Side-chain changes in a minibinder against a Haloechinothrix polyketide cyclase family protein

The target is a Haloechinothrix protein of the polyketide cyclase / dehydrase and lipid transport family, and the sequence used here may be one domain of it.

Target sequence: MPSFEESVICRVPPLEAWKVLHDPVRVPEWYFGVEHATATPDGAILYLGDREEDAYPVRIAPERESSRVLVRCLITDDLYTWSLEPHPDGCLVRVRVDVAAAEHFDECRDGVLASLPKLAAAAEGSGVSSG

Its site combines nonpolar side chains, including F32, L48, Y56 and I75, with many charged ones. Most of these are acidic: E35 lies on a strand, while E52, E53, D54, E103 and E107 lie in helices. R51, in a loop, supplies a positive charge.

The binder is a helical miniprotein of 88 residues, which starts as: SREEELLGKIRMYLLLVRARPYKDPEVAEKLEEKIEEIERLLERYAEALERGGEGAEEVFEELERALERLKDFIAEVKRRADEEARRQ

Backbone model:
Amino acid sequence: MPSFEESVICRVPPLEAWKVLHDPVRVPEWYFGVEHATATPDGAILYLGDREEDAYPVRIAPERESSRVLVRCLITDDLYTWSLEPHPDGCLVRVRVDVAAAEHFDECRDGVLASLPKLAAAAEGSGVSSG
Amino acid sequence: SREEELLGKIRMYLLLVRARPYKDPEVAEKLEEKIEEIERLLERYAEALERGGEGAEEVFEELERALERLKDFIAEVKRRADEEARRQ
């Protein structure tokens, strides 16, 4: 099973990055291609457009004690393990993706790479209230 | 760019379509044919952009129509499956 890791530094404390990362309805603010999301008991339905055919379910399992969020695409079975660590410049966000098939690798990695700057921007925009 | 973001989104959508299990082999074969059509159009679009963009808009319009046909096919497959289930 191929895997990859990527990371980004968010210039906010880990708690502020956590608020964005674990919240199923905030995924459209930062994950590439997702236009809308609705929360479900186990995660979210993510929408790439306006049609039912544009929707896909994900499981989102926040692990606050470990500062991790596990996201599984229920269509592809790809597993995204997001983790947060303190960093001198704020927060280091890492993601390990275990792709279920080699054919998923390039699109998963491209999607993550497109999303990481948006995640940092979302966390930094929502976290600056008391500076 | 706007065009590159849309292409990436189309590729992600195609990955999701391919990953869904369809029990009827005829449906699976037709889906693959439609996906391959879209992939050929994605290649033509990328080539048109490399050549300075001449004709790229026309190829992109073909891409959009092909994508809508794929979505319509998936919706029809679902409609027929739902109708058959209700007859049980």

Binder helix 1 presents K9 to target E35, and L15, L16 and A19 to the area around target Y56, I75 and T76, with binder R20 following in a loop. Helix 3 faces target R51, E53 and D54. All structures and outcomes here come from computational prediction, and none has been tested by experiment. Each variant is made from, and compared with, the best design so far, called the parent sequence. Changes always refer to the binder.

Variant 1. L49E/R69E/K78R gives a predicted gain. On binder helix 3, K78 has no lasting contact with the target, whereas R78 lies against target E53 and forms a salt bridge, a close pairing of opposite charges. Arginine's broad charged tip may reach this acidic patch more easily. Binder positions 49 and 69 stay off the interface, but they change at the same time, so R78 cannot take sole credit. All three changes are carried forward.

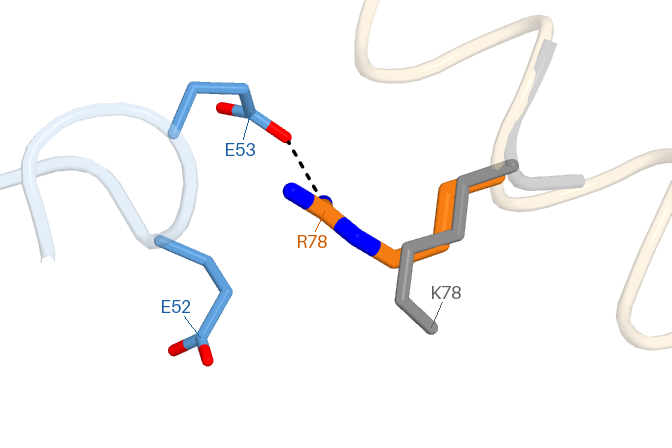
K78R near target E52 and E53, with the old side chain gray, the new one orange and target residues blue. These views use one predicted model apiece and draw its polar contacts as dashes; a bond that most other predictions lack is treated as absent in the text.

Variant 2. K9D/A19H is expected to be a much weaker binder. In the parent sequence, K9 pairs with target E35, hydrogen-bonds to the L48 backbone and touches F32 and G33, while binder A19 rests against target I75 and T76. The variant docks differently, with D9 at target R59 and L74, and H19 at target Y47. Placing a negative charge beside E35 plausibly helps to disfavor the original arrangement.

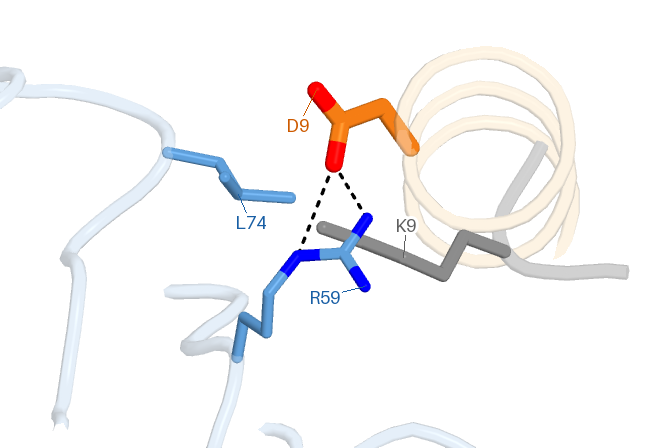
K9D with target R59 and L74, the parent binder overlaid on the variant's pose.

Variant 3. E5L/M12Y/A19V underperforms badly in silico. These helix 1 positions originally meet target F32, L48 and the I75/T76 pair, respectively. The variant cannot be placed reliably on the target, so there are no new contacts to interpret. Crowding by the tyrosine ring or the branched valine is one possible cause.

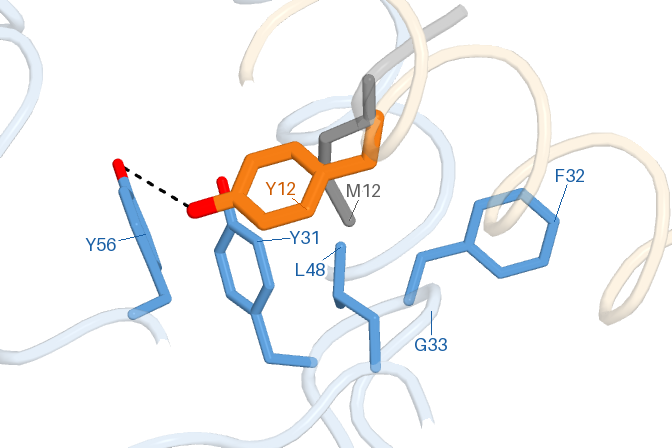
M12Y among target Y31, F32, G33, L48 and Y56.

Variant 4. G8W/K9V/R11Y brings a large predicted loss. Before the changes, binder G8 just grazes target F32 and binder R11 leans on target E107; afterwards, no dependable binding arrangement emerges. Valine cannot reproduce K9's salt bridge to target E35, and tryptophan needs far more room than glycine, so several penalties may combine.

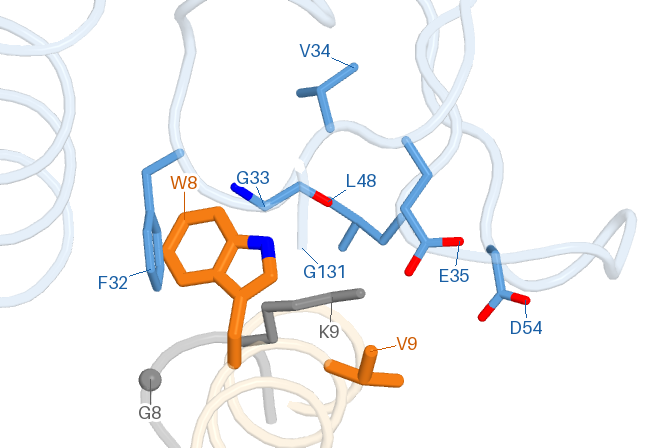
G8W/K9V overlaid on the parent's pose, near target F32, G33, E35 and L48.

Variant 5. E5Y/M12I/K71F is far inferior by the score. Binder Y5 touches target F32 and G33, position 12 shifts from target L48 to F32, and binder Y13 picks up target D54. On helix 3, F71 still meets target R51 but lacks lysine's contact with E53 and salt bridge to D54. The new packing apparently fails to make up for what is lost.

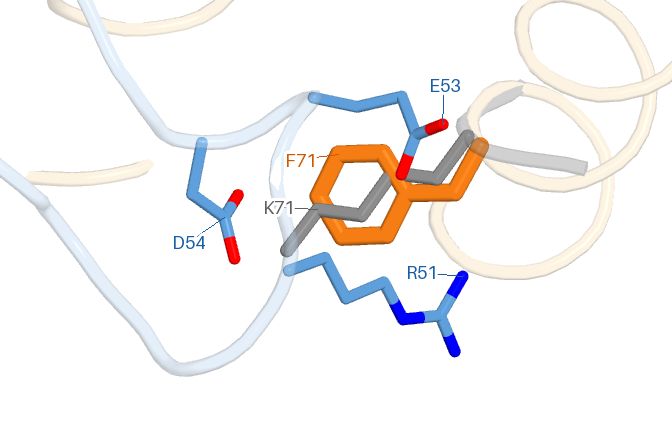
K71F beside target R51, E53 and D54.

Variant 6. With R11N/A19I/R78N, the predicted loss is large. The parent sequence has R11 against target E107, A19 against I75 and T76, and R78 paired with E53, but the variant's placement is uncertain. Two positive charges disappear opposite an acidic surface, and isoleucine may be too bulky for the space alanine fills.

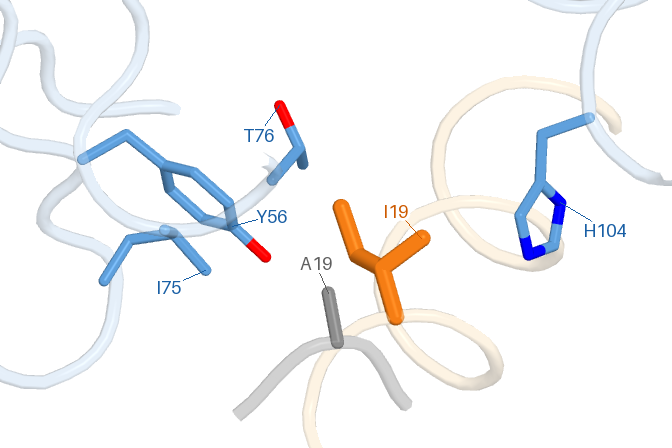
A19I with target Y56, I75, T76 and H104.

Variant 7. G8Y/K9A/R44K is expected to be a far weaker binder. Binder Y8 reaches target F32 and G111, covering more surface than glycine does. A9, however, only brushes target L48, without lysine's salt bridge to E35 or its backbone hydrogen bond. Position 44 on helix 2 stays clear of the target. Losing the lysine is the likeliest cause, although this variant does not isolate it.

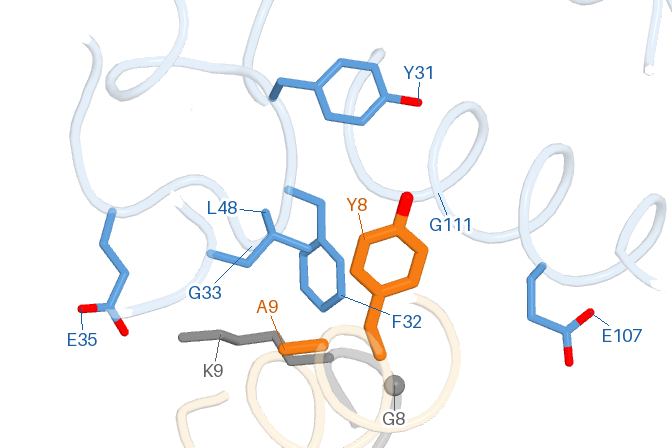
G8Y/K9A near target F32, E35, L48 and G111.

Variant 8. E69R/R78K underperforms in silico by a wide margin. Binder K78 pairs with target E52 where arginine pairs with E53, and binder Y13 loses its hydrogen bond to the E53 backbone. Position 69 has no steady target contact in either form, yet its charge reversal could affect helix 3 indirectly. The contacts do not settle which change matters.

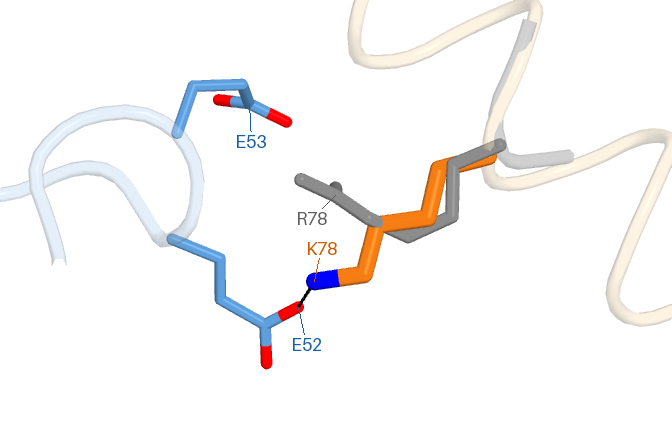
R78K beside target E52 and E53.

Variant 9. L16V/I74V/R78F is much inferior by the score. In the parent sequence, L16 nestles against target Y56 and I75, while binder I74 and R78 both meet target E53. The variant has no trustworthy docking. The shorter valines may leave gaps, and phenylalanine offers the acidic patch no complementary charge.

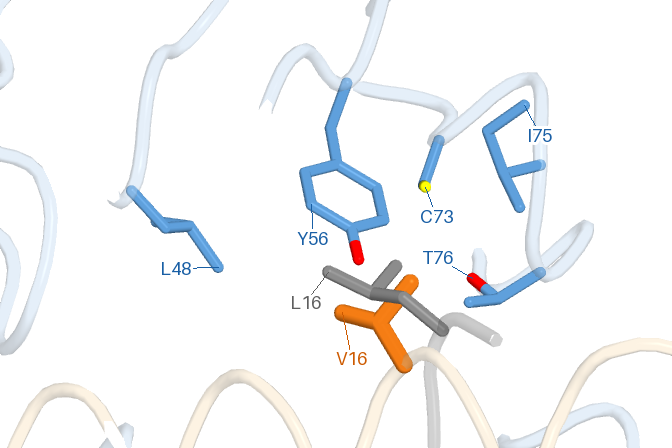
L16V among target L48, Y56, C73, I75 and T76.

Variant 10. K9P/L16F/R78K produces a large predicted loss. The changes affect contacts with target E35, Y56/I75 and E53, respectively, and the resulting complex is too uncertain to read. Proline removes lysine's charge and, lacking a backbone amide hydrogen, may distort helix 1. A rigid phenylalanine ring may also fit poorly where leucine sits.

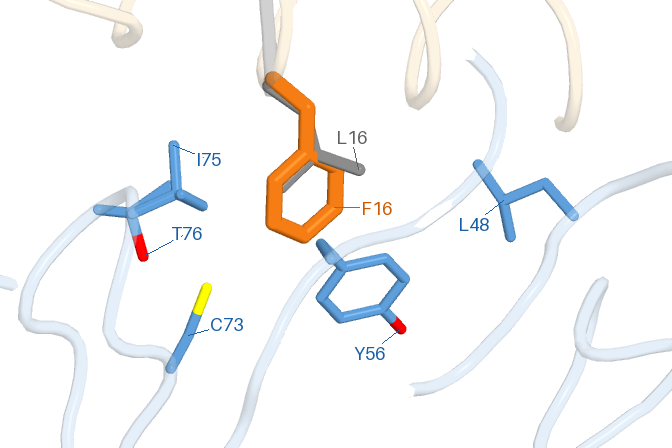
L16F overlaid on the parent's pose, near target L48, Y56 and I75.

Variant 11. G8A/Y13M/R78K is about level with the parent sequence by the score. Binder A8 meets target F32 more fully, M13 keeps target L48 but gives up E53 and its backbone hydrogen bond, and K78 has no steady partner. Binder M12 also moves from target L48 to E107. Either the lost interactions are dispensable or the new ones offset them. These changes are not carried forward.

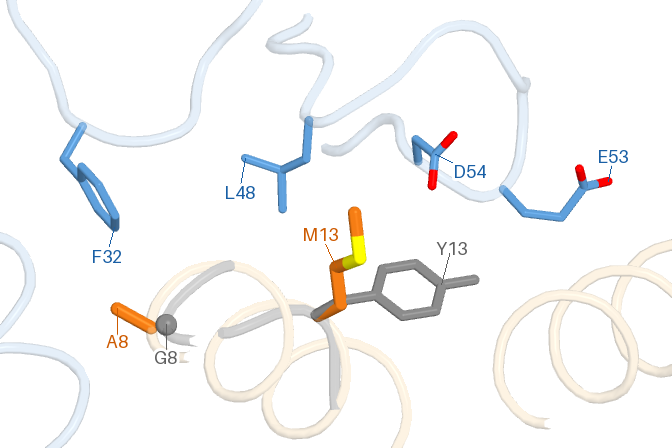
G8A/Y13M with target F32, L48, E53 and D54.

Variant 12. K9L/K71R is expected to be a much weaker binder. L9 retains contact with target G33 and L48 but loses lysine's salt bridge and hydrogen bond, suggesting that bulk alone is insufficient here. Binder R71 pairs with target D50 and D54 and makes a backbone hydrogen bond with R51, but also brings its positive charge close to that arginine. This repulsion may add to the cost, as may binder A75 losing touch with target E53.

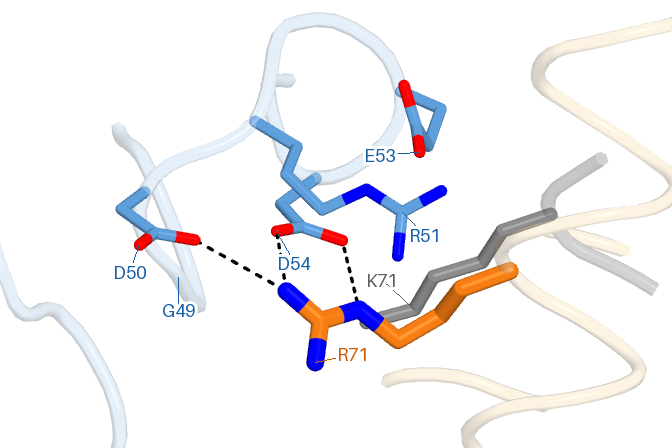
K71R near target D50, R51, E53 and D54.

Variant 13. K9Q/L15H/D72E strongly underperforms in silico. The original residues engage target E35, H104 and R51, respectively, and no reliable placement is found for the variant. Glutamine can form hydrogen bonds but cannot replace a salt bridge. The more polar histidine and the longer acid may also contribute, since even a charge-preserving change alters geometry.

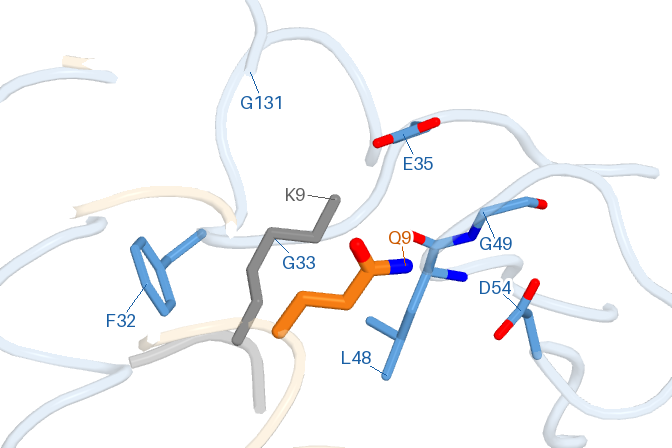
K9Q overlaid on the parent's pose, near target F32, G33, E35 and L48.

Variant 14. R11K/Y13F outperforms the parent sequence in silico. Binder K11 lies against target E107, as arginine does. F13 lacks tyrosine's hydroxyl, loses the hydrogen bond to the target E53 backbone, and only skims L48, E53 and D54. The contacts do not explain the gain, though they suggest that this hydrogen bond is not essential. Both changes join the parent sequence.

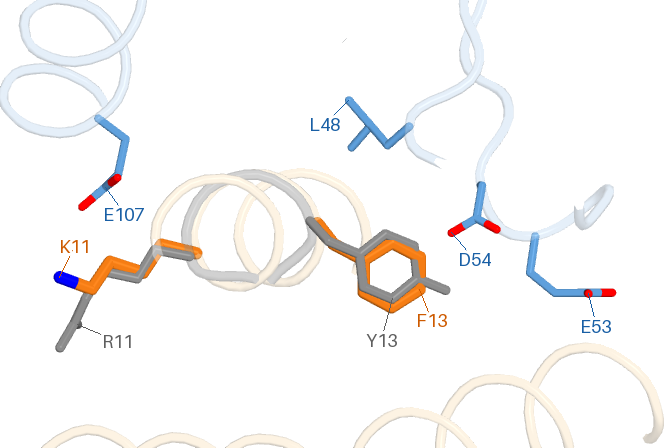
R11K/Y13F with target L48, E53, D54 and E107.

Variant 15. For M12Y/K71Y/R78D, the result is a large predicted loss. In the parent sequence, M12 spans target L48 and E107, K71 pairs with D54, and R78 now only grazes E52 and E53. The variant's contacts cannot be assigned with confidence. Removing two positive charges from helix 3 and adding a negative one probably suits the acidic patch poorly.

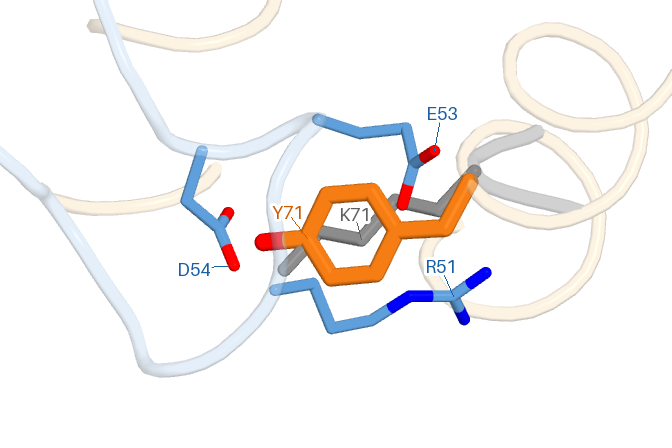
K71Y overlaid on the parent's pose, beside target R51, E53 and D54.

Variant 16. F13W/R20S/I74V is far inferior by the score. Binder R20 normally hydrogen-bonds to the target A55 backbone and lies along I75, and serine is probably too short to do both. Tryptophan may crowd the area near target L48, while valine may loosen the contact with E53. With no dependable model of the complex, these remain conjectures.

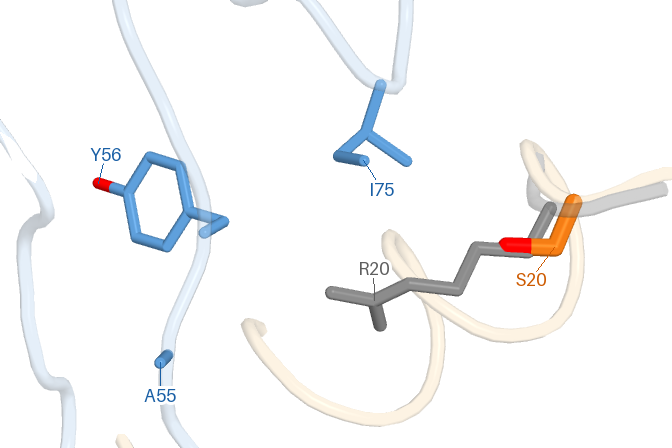
R20S overlaid on the parent's pose, near target A55, Y56 and I75.

Variant 17. R20L/E68H/I74T underperforms heavily in silico. Its position on the target is again unresolved. Leucine's side chain cannot donate a hydrogen bond to target A55, histidine lacks the negative charge that pairs binder E68 with target R51, and threonine offers target E53 less surface than isoleucine. Any of these could contribute.

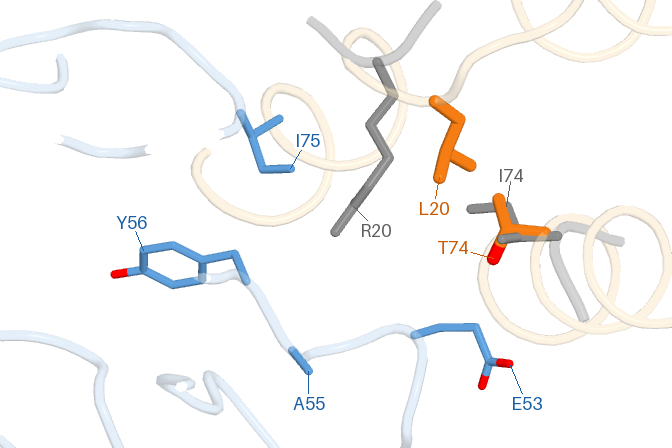
R20L/I74T overlaid on the parent's pose, with target E53, A55, Y56 and I75.

Variant 18. M12K/V17A/F60I is expected to be a stronger binder. K12 keeps methionine's contacts with target L48 and E107, adds Y56, and forms a salt bridge to E107. Lysine seems suited to this boundary, with a hydrocarbon stem for the nonpolar residues and a charged tip for the acid. Meanwhile, binder K11 releases E107 and F13 settles against target E53. Binder positions 17 and 60 remain off the interface but could influence the fold. All three changes are kept.

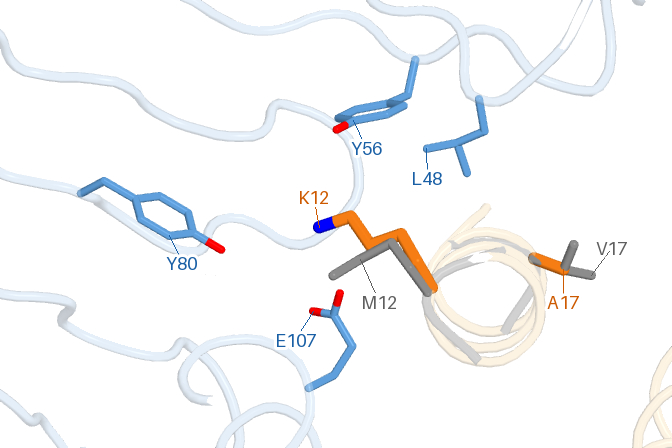
M12K/V17A with target L48, Y56, Y80 and E107.

Variant 19. L16E/A19P/A75I leads to a large predicted loss. Binder L16 and A19 originally cover target Y56, I75 and T76, and binder A75 touches target E53; the variant yields no credible docking. A charge on the nonpolar patch, a proline at the end of helix 1 and extra bulk on helix 3 are all plausible causes.

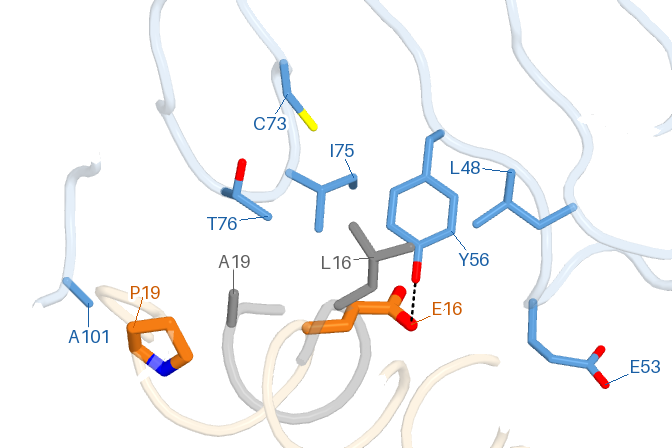
L16E/A19P near target L48, Y56, C73, I75 and T76.

The best design overall is variant 18, which is far superior to the starting design by the score. It carries R11K/M12K/Y13F/V17A/L49E/F60I/R69E/K78R.

Final sequence: SREEELLGKIKKFLLLARARPYKDPEVAEKLEEKIEEIERLLERYAEAEERGGEGAEEVIEELERALEELKDFIAEVRRRADEEARRQ

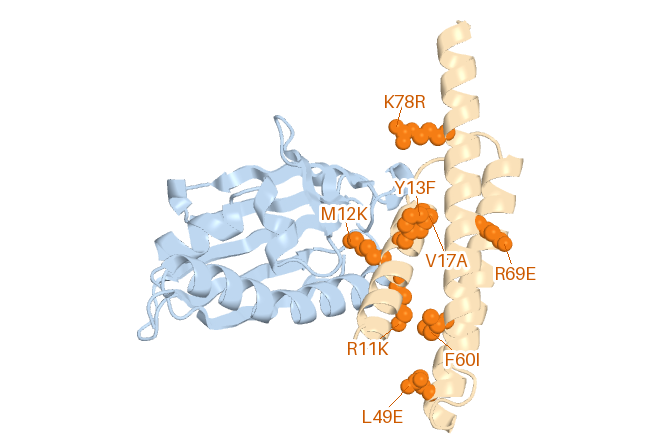
The whole final complex, with the target pale blue, the binder pale orange and side chains that differ from the start shown as orange spheres.

The predictions favor a binder that covers the target's nonpolar patch closely and matches the charges around it. Because every variant combines changes, the preferences at single positions are inferences. On helix 1, they favor lysine at 9 for target E35 and the L48 backbone, and lysine at 12 for target L48, Y56 and E107. Leucine at 16 and a small alanine at 19 suit the surface formed by target Y56, I75 and T76, with binder L15 alongside and R20 reaching the target A55 backbone. Position 13 accepts phenylalanine, tyrosine or methionine, so it appears to need moderate nonpolar bulk more than a hydroxyl.

On helix 3, the predictions favor acids at 68 and 72 for target R51, lysine at 71 for target D54, and isoleucine at 74 and alanine at 75 against target E53. A positive residue at 78 complements target E52 and E53; arginine is retained, although lysine is tolerated in one combination.

They disfavor replacing binder K9, L16, A19, R20, K71 or I74, since every variant that does so shows a large predicted loss. Prolines in helix 1, aromatic rings at 8 or 12, and loss of positive charge opposite the target's acidic residues also appear only in variants expected to bind much more weakly.